Q: What is the target, and where does the binder sit on it?

A: The target is a DUF357 domain-containing protein, or possibly one domain of it. The binder, a nanobody, sits on a helical surface that mixes charged side chains with tyrosines. All structures and binding outcomes here are computed, and none is measured experimentally.

Q: The target sequence is: MDEKTRIEKDIIMFEENIKHINKKMLTNRQKKIVELASQYYEDTKYYTKKKDYFTAFGCVNYAHGLLDVILQTTTQRDEPYES

The starting nanobody is: DVQLVESGGGLVQAGGSLRLSCAASGFTLSDYNMYWGRQAPGKGREWVSGISWFDGRTAYASSVKGRFTISRDNAKNTLYLQMNNLKPEDTALYYCVKSTLATFVPLGDDADYYYWGQGTQVTVSS

Backbone model:
Amino acid sequence: MDEKTRIEKDIIMFEENIKHINKKMLTNRQKKIVELASQYYEDTKYYTKKKDYFTAFGCVNYAHGLLDVILQTTTQRDEPYES
Amino acid sequence: DVQLVESGGGLVQAGGSLRLSCAASGFTLSDYNMYWGRQAPGKGREWVSGISWFDGRTAYASSVKGRFTISRDNAKNTLYLQMNNLKPEDTALYYCVKSTLATFVPLGDDADYYYWGQGTQVTVSS
């Protein structure tokens, strides 16, 4: 899988994951973190368009990291491991 | 909605000073990379200065470095440009610019990633 294709998959995954954010459940600090994640997601698209895939890959991973922390600590869903 | 309202422009003699202001609404100014850009008569848009959301570090075009200072007042949600030792070459329409990008780079002209205000005119006479 080439760098562009991998980055585009990560872009799509970010777009899907952000739908799970319930902004009404976030503190102001958490909202700022989600906004920062969204900015790095925009950077990812920007650098992909410029064919700077090294920078784009860094941006998309950082965006996912920020969003993942928010999702793991604030969502109301727990998927039990039980059946 | 995002709104950027520039003010403080005017006519000034060479060697003089002006302070531009940009009142921002619809967003928290300190969450974004913010810039001043300008457009001189008969020329394209030119970046002037920027301030990083991350740590407040500043950057300047070589033509204004040492004479201009970008700053912000987060309590007033306002961006400033202090312009000292003004030259006729500084005559331009000055714009406040919001970036959607986290990476702090010189201001680009890609409309998809920047929101430009309407501008305030600065005219420097000889």

How do they meet?

A: Numbering runs sequentially along each chain, with no antibody scheme. The site spans target Glu35 to Lys50. The binder's CDR1 loop reaches target Lys32, Glu35 and Gln39, its CDR2 touches Leu36, and its CDR3 covers the stretch from Gln39 to Lys49. Each variant is compared with the parent, the best design so far.

Q: What happens with binder Tyr32 to Leu, in CDR1?

A: The edit is predicted to diminish binding. Tyr32 hydrogen bonds to target Glu35 and rests against Glu35 and Gln39. Leucine is hydrophobic but lacks both the ring and the hydroxyl, which may explain the loss. The variant has no reliable placement on the target, so its contacts are unknown.

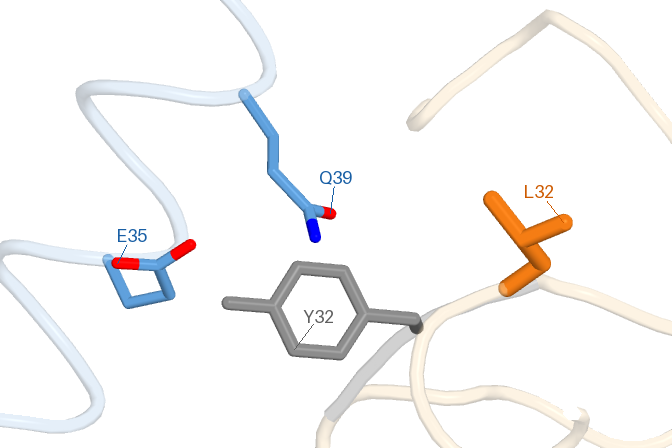
Binder Tyr32 to Leu near target Glu35 and Gln39, with the old side chain gray, the new one orange and target residues blue. Throughout, dashed lines are the polar contacts of just the one model drawn; the discussion ignores those that don't recur across predictions.

Q: And binder Thr103 to Ser, in CDR3?

A: That is a large predicted gain. Thr103 hydrogen bonds to target Asp43 through both backbone and side chain, and lies against Tyr47. Serine keeps all of this and adds a hydrogen bond to Tyr47. Shedding threonine's methyl group probably lets the hydroxyl settle where it can reach both partners. Ser103 is carried forward.

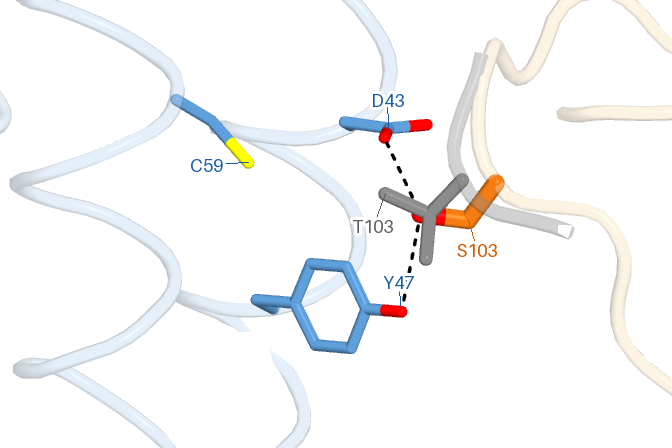
Binder Thr103 to Ser, with target Asp43, Tyr47 and Cys59.

Q: What about binder Tyr113 to Val, further along CDR3?

A: Predicted affinity is much lower. In the parent, Tyr113 lies against target Tyr46 and hydrogen bonds to its backbone. Valine still touches Tyr46 but cannot make that bond, and its short, branched side chain offers far less surface. These contacts alone do not say which loss matters.

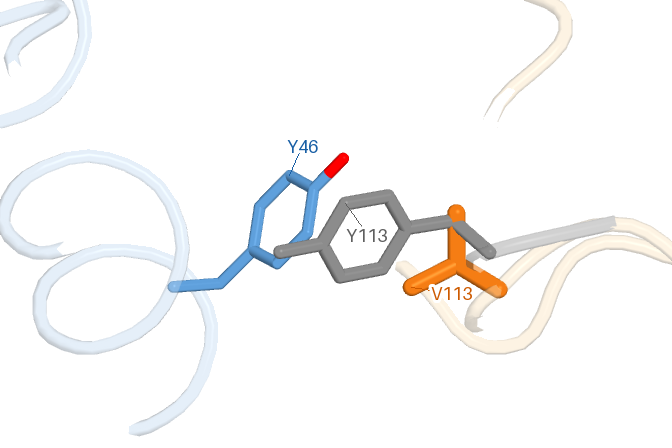
Binder Tyr113 to Val beside target Tyr46, with the parent overlaid on the variant's pose.

Q: And binder Tyr113 to Phe?

A: This variant is expected to be a stronger binder. Phenylalanine also gives up the hydrogen bond to the backbone of target Tyr46, but its ring now contacts Lys45 and Lys49 as well as Tyr46. Lysine's long hydrocarbon stem can make a good surface for a ring. Together with the valine result, this suggests that the ring matters and the hydroxyl is dispensable. Phe113 joins the parent.

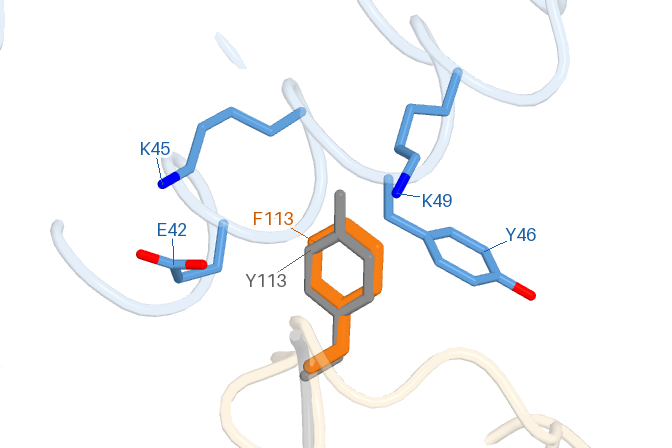
Binder Tyr113 to Phe, with target Glu42, Lys45, Tyr46 and Lys49.

Q: How does binder Tyr32 to Asp fare?

A: It is expected to hurt badly. Aspartate makes no lasting target contact, whereas tyrosine engages Glu35 and Gln39. It is short, and its negative charge probably suits the neighborhood of Glu35 poorly. The effect also spreads: binder Asp31 loses its backbone hydrogen bond to target Gln39, binder Thr100 leaves target Glu42, and binder Phe113 leaves target Lys49.

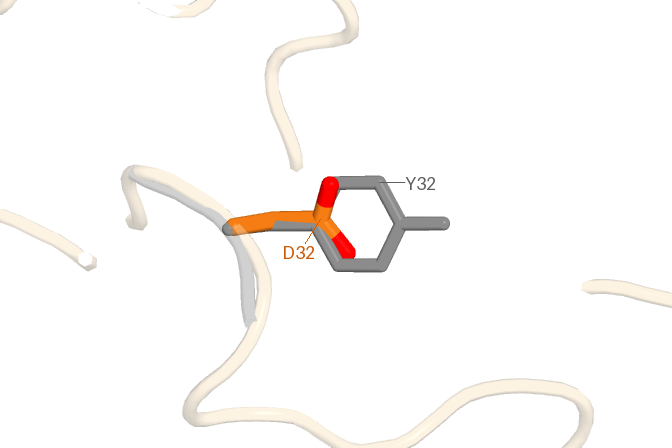
Binder Tyr32 to Asp, with the parent overlaid on the variant's pose and no target residue near enough to draw.

Q: What does binder Phe113 to Asp do?

A: It brings a large predicted loss. The ring that lies against target Lys45, Tyr46 and Lys49 is gone, and the binder's position becomes uncertain. An acid might seem a natural partner for lysines, but this spot appears to need a broad nonpolar surface more than an opposite charge.

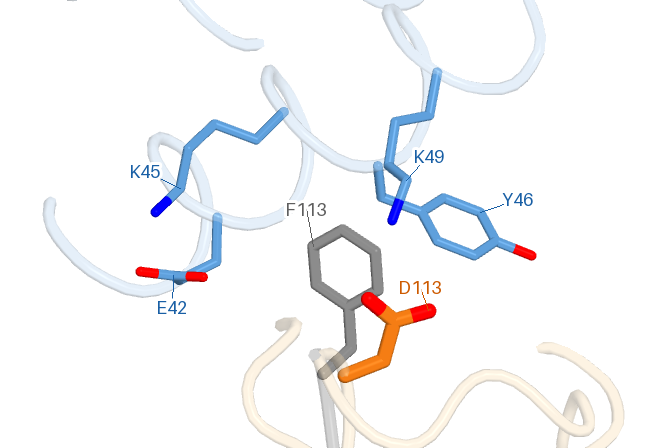
Binder Phe113 to Asp, overlaid on the parent's pose, with target Glu42, Lys45, Tyr46 and Lys49.

Q: What about binder Ala102 to His, in CDR3?

A: Histidine is predicted to diminish binding sharply. Ala102 nestles against target Gln39 and Tyr40, while its backbone hydrogen bonds to Asp43. The variant adopts a different pose, in which His102 hydrogen bonds to target Asp10 and touches Met13 and His64. The likely reading is that the ring does not fit alanine's space, and the new contacts do not compensate.

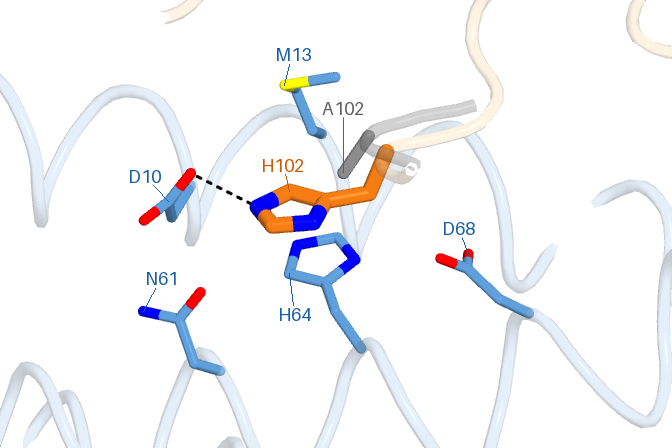
Binder Ala102 to His, with the parent overlaid on the variant's pose, near target Asp10, Met13 and His64.

Q: And binder Phe113 to Glu?

A: The variant is expected to be a far weaker binder, and no dependable pose emerges. Glutamate reaches further than aspartate, but it too presumably cannot replace the ring's packing against target Lys45, Tyr46 and Lys49. Its charge may also be unwelcome near target Glu42.

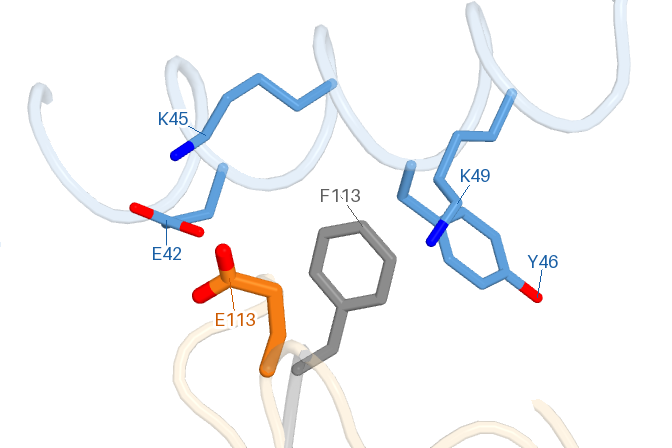
Binder Phe113 to Glu, overlaid on the parent's pose, with target Glu42, Lys45, Tyr46 and Lys49.

Q: What comes of binder Tyr32 to Lys?

A: Predicted affinity is far lower. Lysine could in principle pair with target Glu35, but the binder cannot be placed with confidence. Since leucine, aspartate and lysine all fall short, tyrosine's shape against Glu35 and Gln39 probably matters more than charge matching.

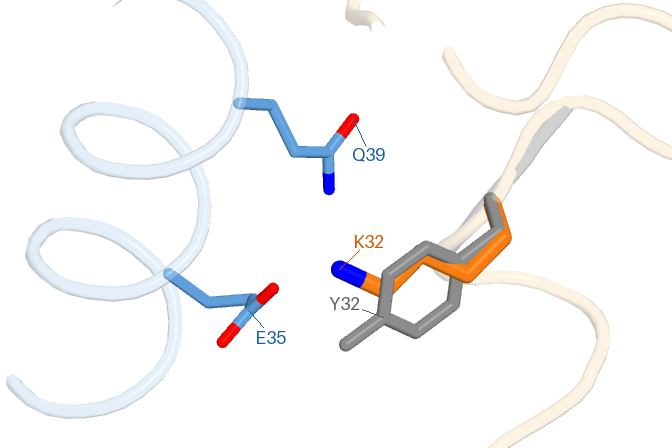
Binder Tyr32 to Lys, overlaid on the parent's pose, with target Glu35 and Gln39.

Q: What if the binder takes Tyr32 to Asp, Thr100 to Arg, Leu101 to Asp and Asp110 to Asn together?

A: The combination is a large predicted loss, with no trustworthy pose. In the parent, Tyr32 engages target Glu35 and Gln39, Thr100 touches Glu42, Leu101 lies across Glu42, Asp43 and Tyr46, and Asp110 forms a salt bridge with Lys49. Aspartate at 101 would put an acid among acids, and asparagine at 110 removes a charge. But Tyr32 to Asp is already expected to hurt badly alone, so the other edits cannot be judged separately.

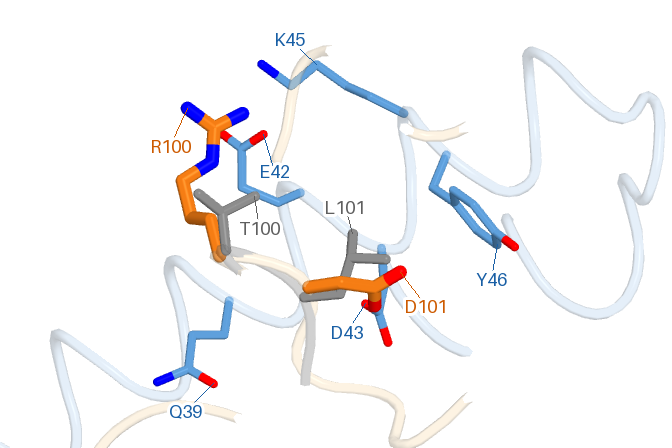
Binder Leu101 to Asp and Thr100 to Arg, overlaid on the parent's pose, with target Gln39, Glu42, Asp43, Lys45 and Tyr46.

Q: How about binder Phe113 to Asn?

A: Asparagine is expected to hurt greatly, and it leaves the pose unresolved. It is neutral, so negative charge alone is unlikely to explain the aspartate and glutamate results. Like them, and like valine, it lacks a ring to spread over target Lys45, Tyr46 and Lys49.

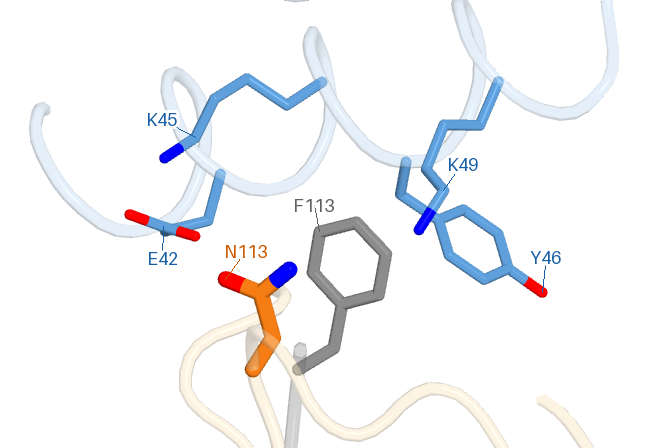
Binder Phe113 to Asn, overlaid on the parent's pose, with target Glu42, Lys45, Tyr46 and Lys49.

Q: And binder Ala102 to Gly?

A: This edit is predicted to diminish binding greatly. Glycine keeps the backbone hydrogen bond to target Asp43 but loses the packing against Gln39 and Tyr40. Alanine's methyl group apparently fills a small space that matters, and glycine may also make the loop floppier.

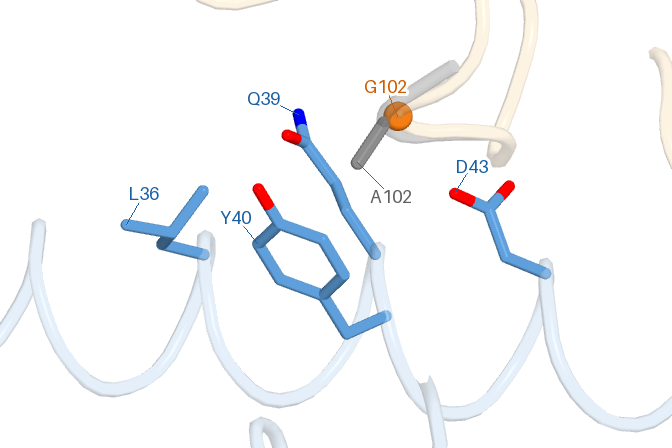
Binder Ala102 to Gly, with target Leu36, Gln39, Tyr40 and Asp43.

Q: What happens with binder Thr100 to Pro, in CDR3?

A: There is a large predicted loss, and the binder finds no convincing placement. Thr100 only rests against target Glu42, which hardly accounts for so much. Proline restricts the backbone and removes its amide hydrogen, so it may distort the adjoining segment that holds target Asp43.

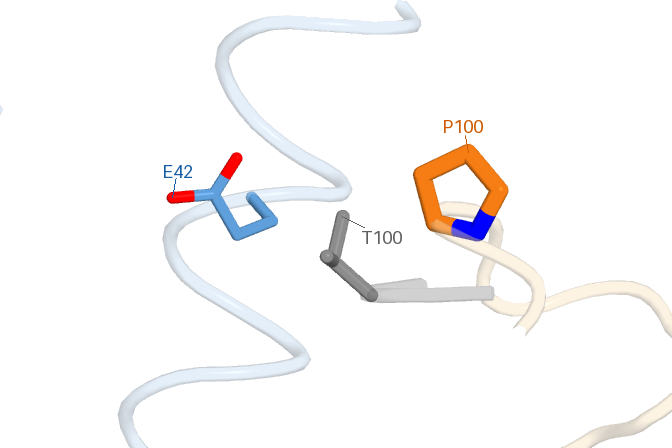
Binder Thr100 to Pro, overlaid on the parent's pose, with target Glu42.

Q: What about binder Tyr32 to Asn, Thr100 to Ile, Leu101 to Ile and Ser103 to Pro together?

A: This variant is expected to be a much weaker binder, and its pose is uncertain. Asparagine removes the ring beside target Glu35 and Gln39, while the isoleucines change the shapes presented around Glu42. Proline has neither the hydroxyl nor the backbone amide hydrogen that Ser103 offers in bonding to target Asp43 and Tyr47. That makes it a plausible cause, but no edit is isolated.

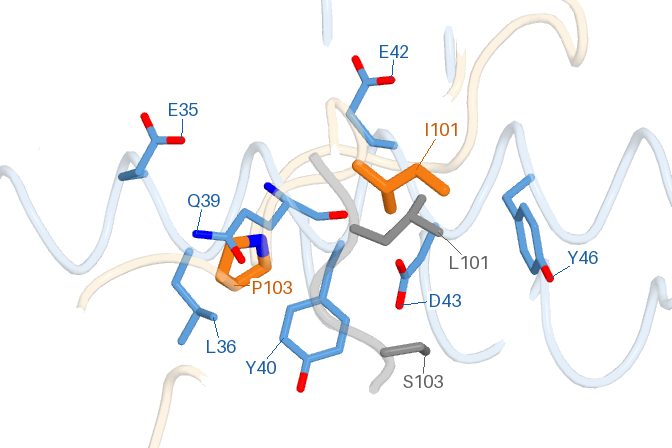
Binder Ser103 to Pro and Leu101 to Ile, overlaid on the parent's pose, with target residues including Glu42, Asp43 and Tyr46.

Q: And binder Thr100 to Ser?

A: Serine is predicted to boost binding. Threonine rests against target Glu42, whereas serine only grazes Gln39 and Glu42, so the contacts do not explain the gain. A smaller side chain may let the loop settle more comfortably, without the backbone constraint of proline. Ser100 is kept.

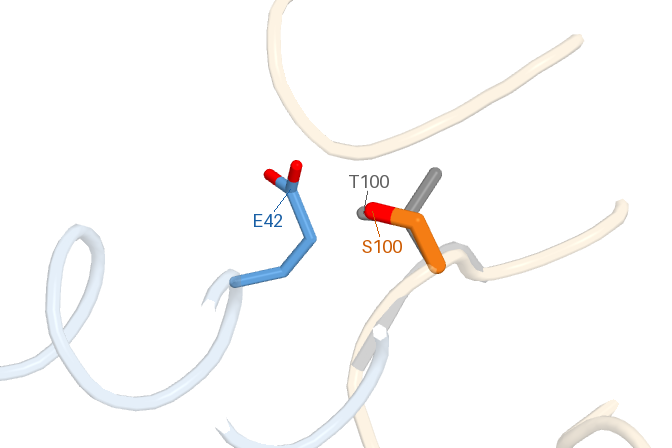
Binder Thr100 to Ser, with target Glu42.

Q: How does binder Ala102 to Phe fare?

A: Predicted affinity is much lower, and no clear pose results. The bulky ring probably cannot fit where alanine meets target Gln39 and Tyr40. With histidine and glycine also faring poorly, this space seems sized for about a methyl group.

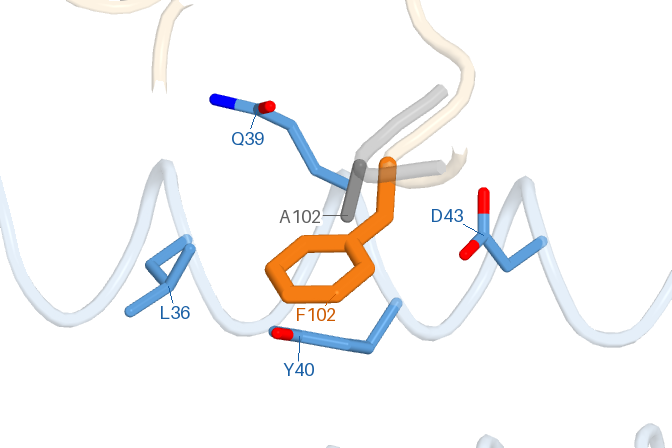
Binder Ala102 to Phe, overlaid on the parent's pose, with target Leu36, Gln39, Tyr40 and Asp43.

Q: What about binder Asp31 to Ser in CDR1, Phe54 to Asn in CDR2, and Val105 to Ile and Asp110 to Thr in CDR3, all together?

A: The set is a predicted gain. Ser31 loses the salt bridge to target Lys32 but keeps the backbone hydrogen bond to Gln39. Position 54 has no persistent target contact before or after. Val105 only brushes target Tyr46 and Tyr47, while the larger isoleucine packs against Tyr46. Thr110 gives up the salt bridge to target Lys49 and makes no stable contact.

Meanwhile, the unedited binder Asp109 now hydrogen bonds to target Tyr46, lies against it, and forms a salt bridge with Lys50. Better coverage of Tyr46 may outweigh the lost salt bridges, though no single edit can take the credit. All four are carried forward.

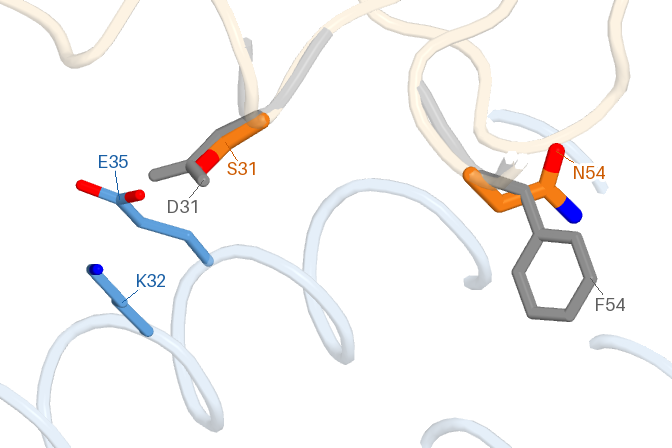
Binder Asp31 to Ser and Phe54 to Asn, with target Lys32 and Glu35.

Q: Which design is best overall?

A: That last variant, whose sequence is: DVQLVESGGGLVQAGGSLRLSCAASGFTLSSYNMYWGRQAPGKGREWVSGISWNDGRTAYASSVKGRFTISRDNAKNTLYLQMNNLKPEDTALYYCVKSSLASFIPLGDTADFYYWGQGTQVTVSS

It differs from the start by Ser31, Asn54, Ser100, Ser103, Ile105, Thr110 and Phe113. Its predicted affinity is far higher than the start's, and its interface is modelled with confidence.

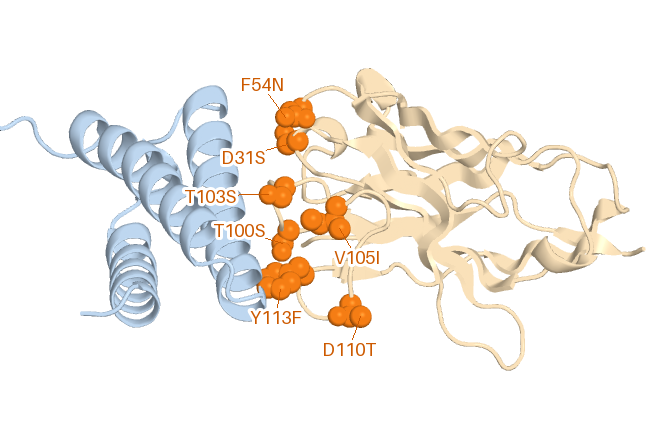
The final complex, with the target pale blue, the binder pale orange and side chains that differ from the start as orange spheres.

Q: What does this target want from a binder?

A: The predictions favor a closely fitted CDR3 over target Asp43 and its neighboring tyrosines. Binder Ala102 supplies a methyl group against target Gln39 and Tyr40, and Ser103 supplies a small hydroxyl side chain for Asp43 and Tyr47. Both also hold Asp43 through their backbones. Serine is preferred at 100 too.

Target Tyr46 is covered by binder Leu101, Ile105, Asp109 and Phe113, with an aromatic ring favored at 113 and phenylalanine the best tried. In the final design, binder Asp109 and Asp112 pair with target Lys50 and Lys49, respectively, though neither is tested alone. At the other end, tyrosine is favored at binder position 32, against target Gln39, while binder Trp53 rests on Leu36.

The predictions argue against bulk or glycine at 102, proline at 100, and trading the rings at 32 or 113 for aliphatic or charged side chains, even when an opposite charge lies nearby.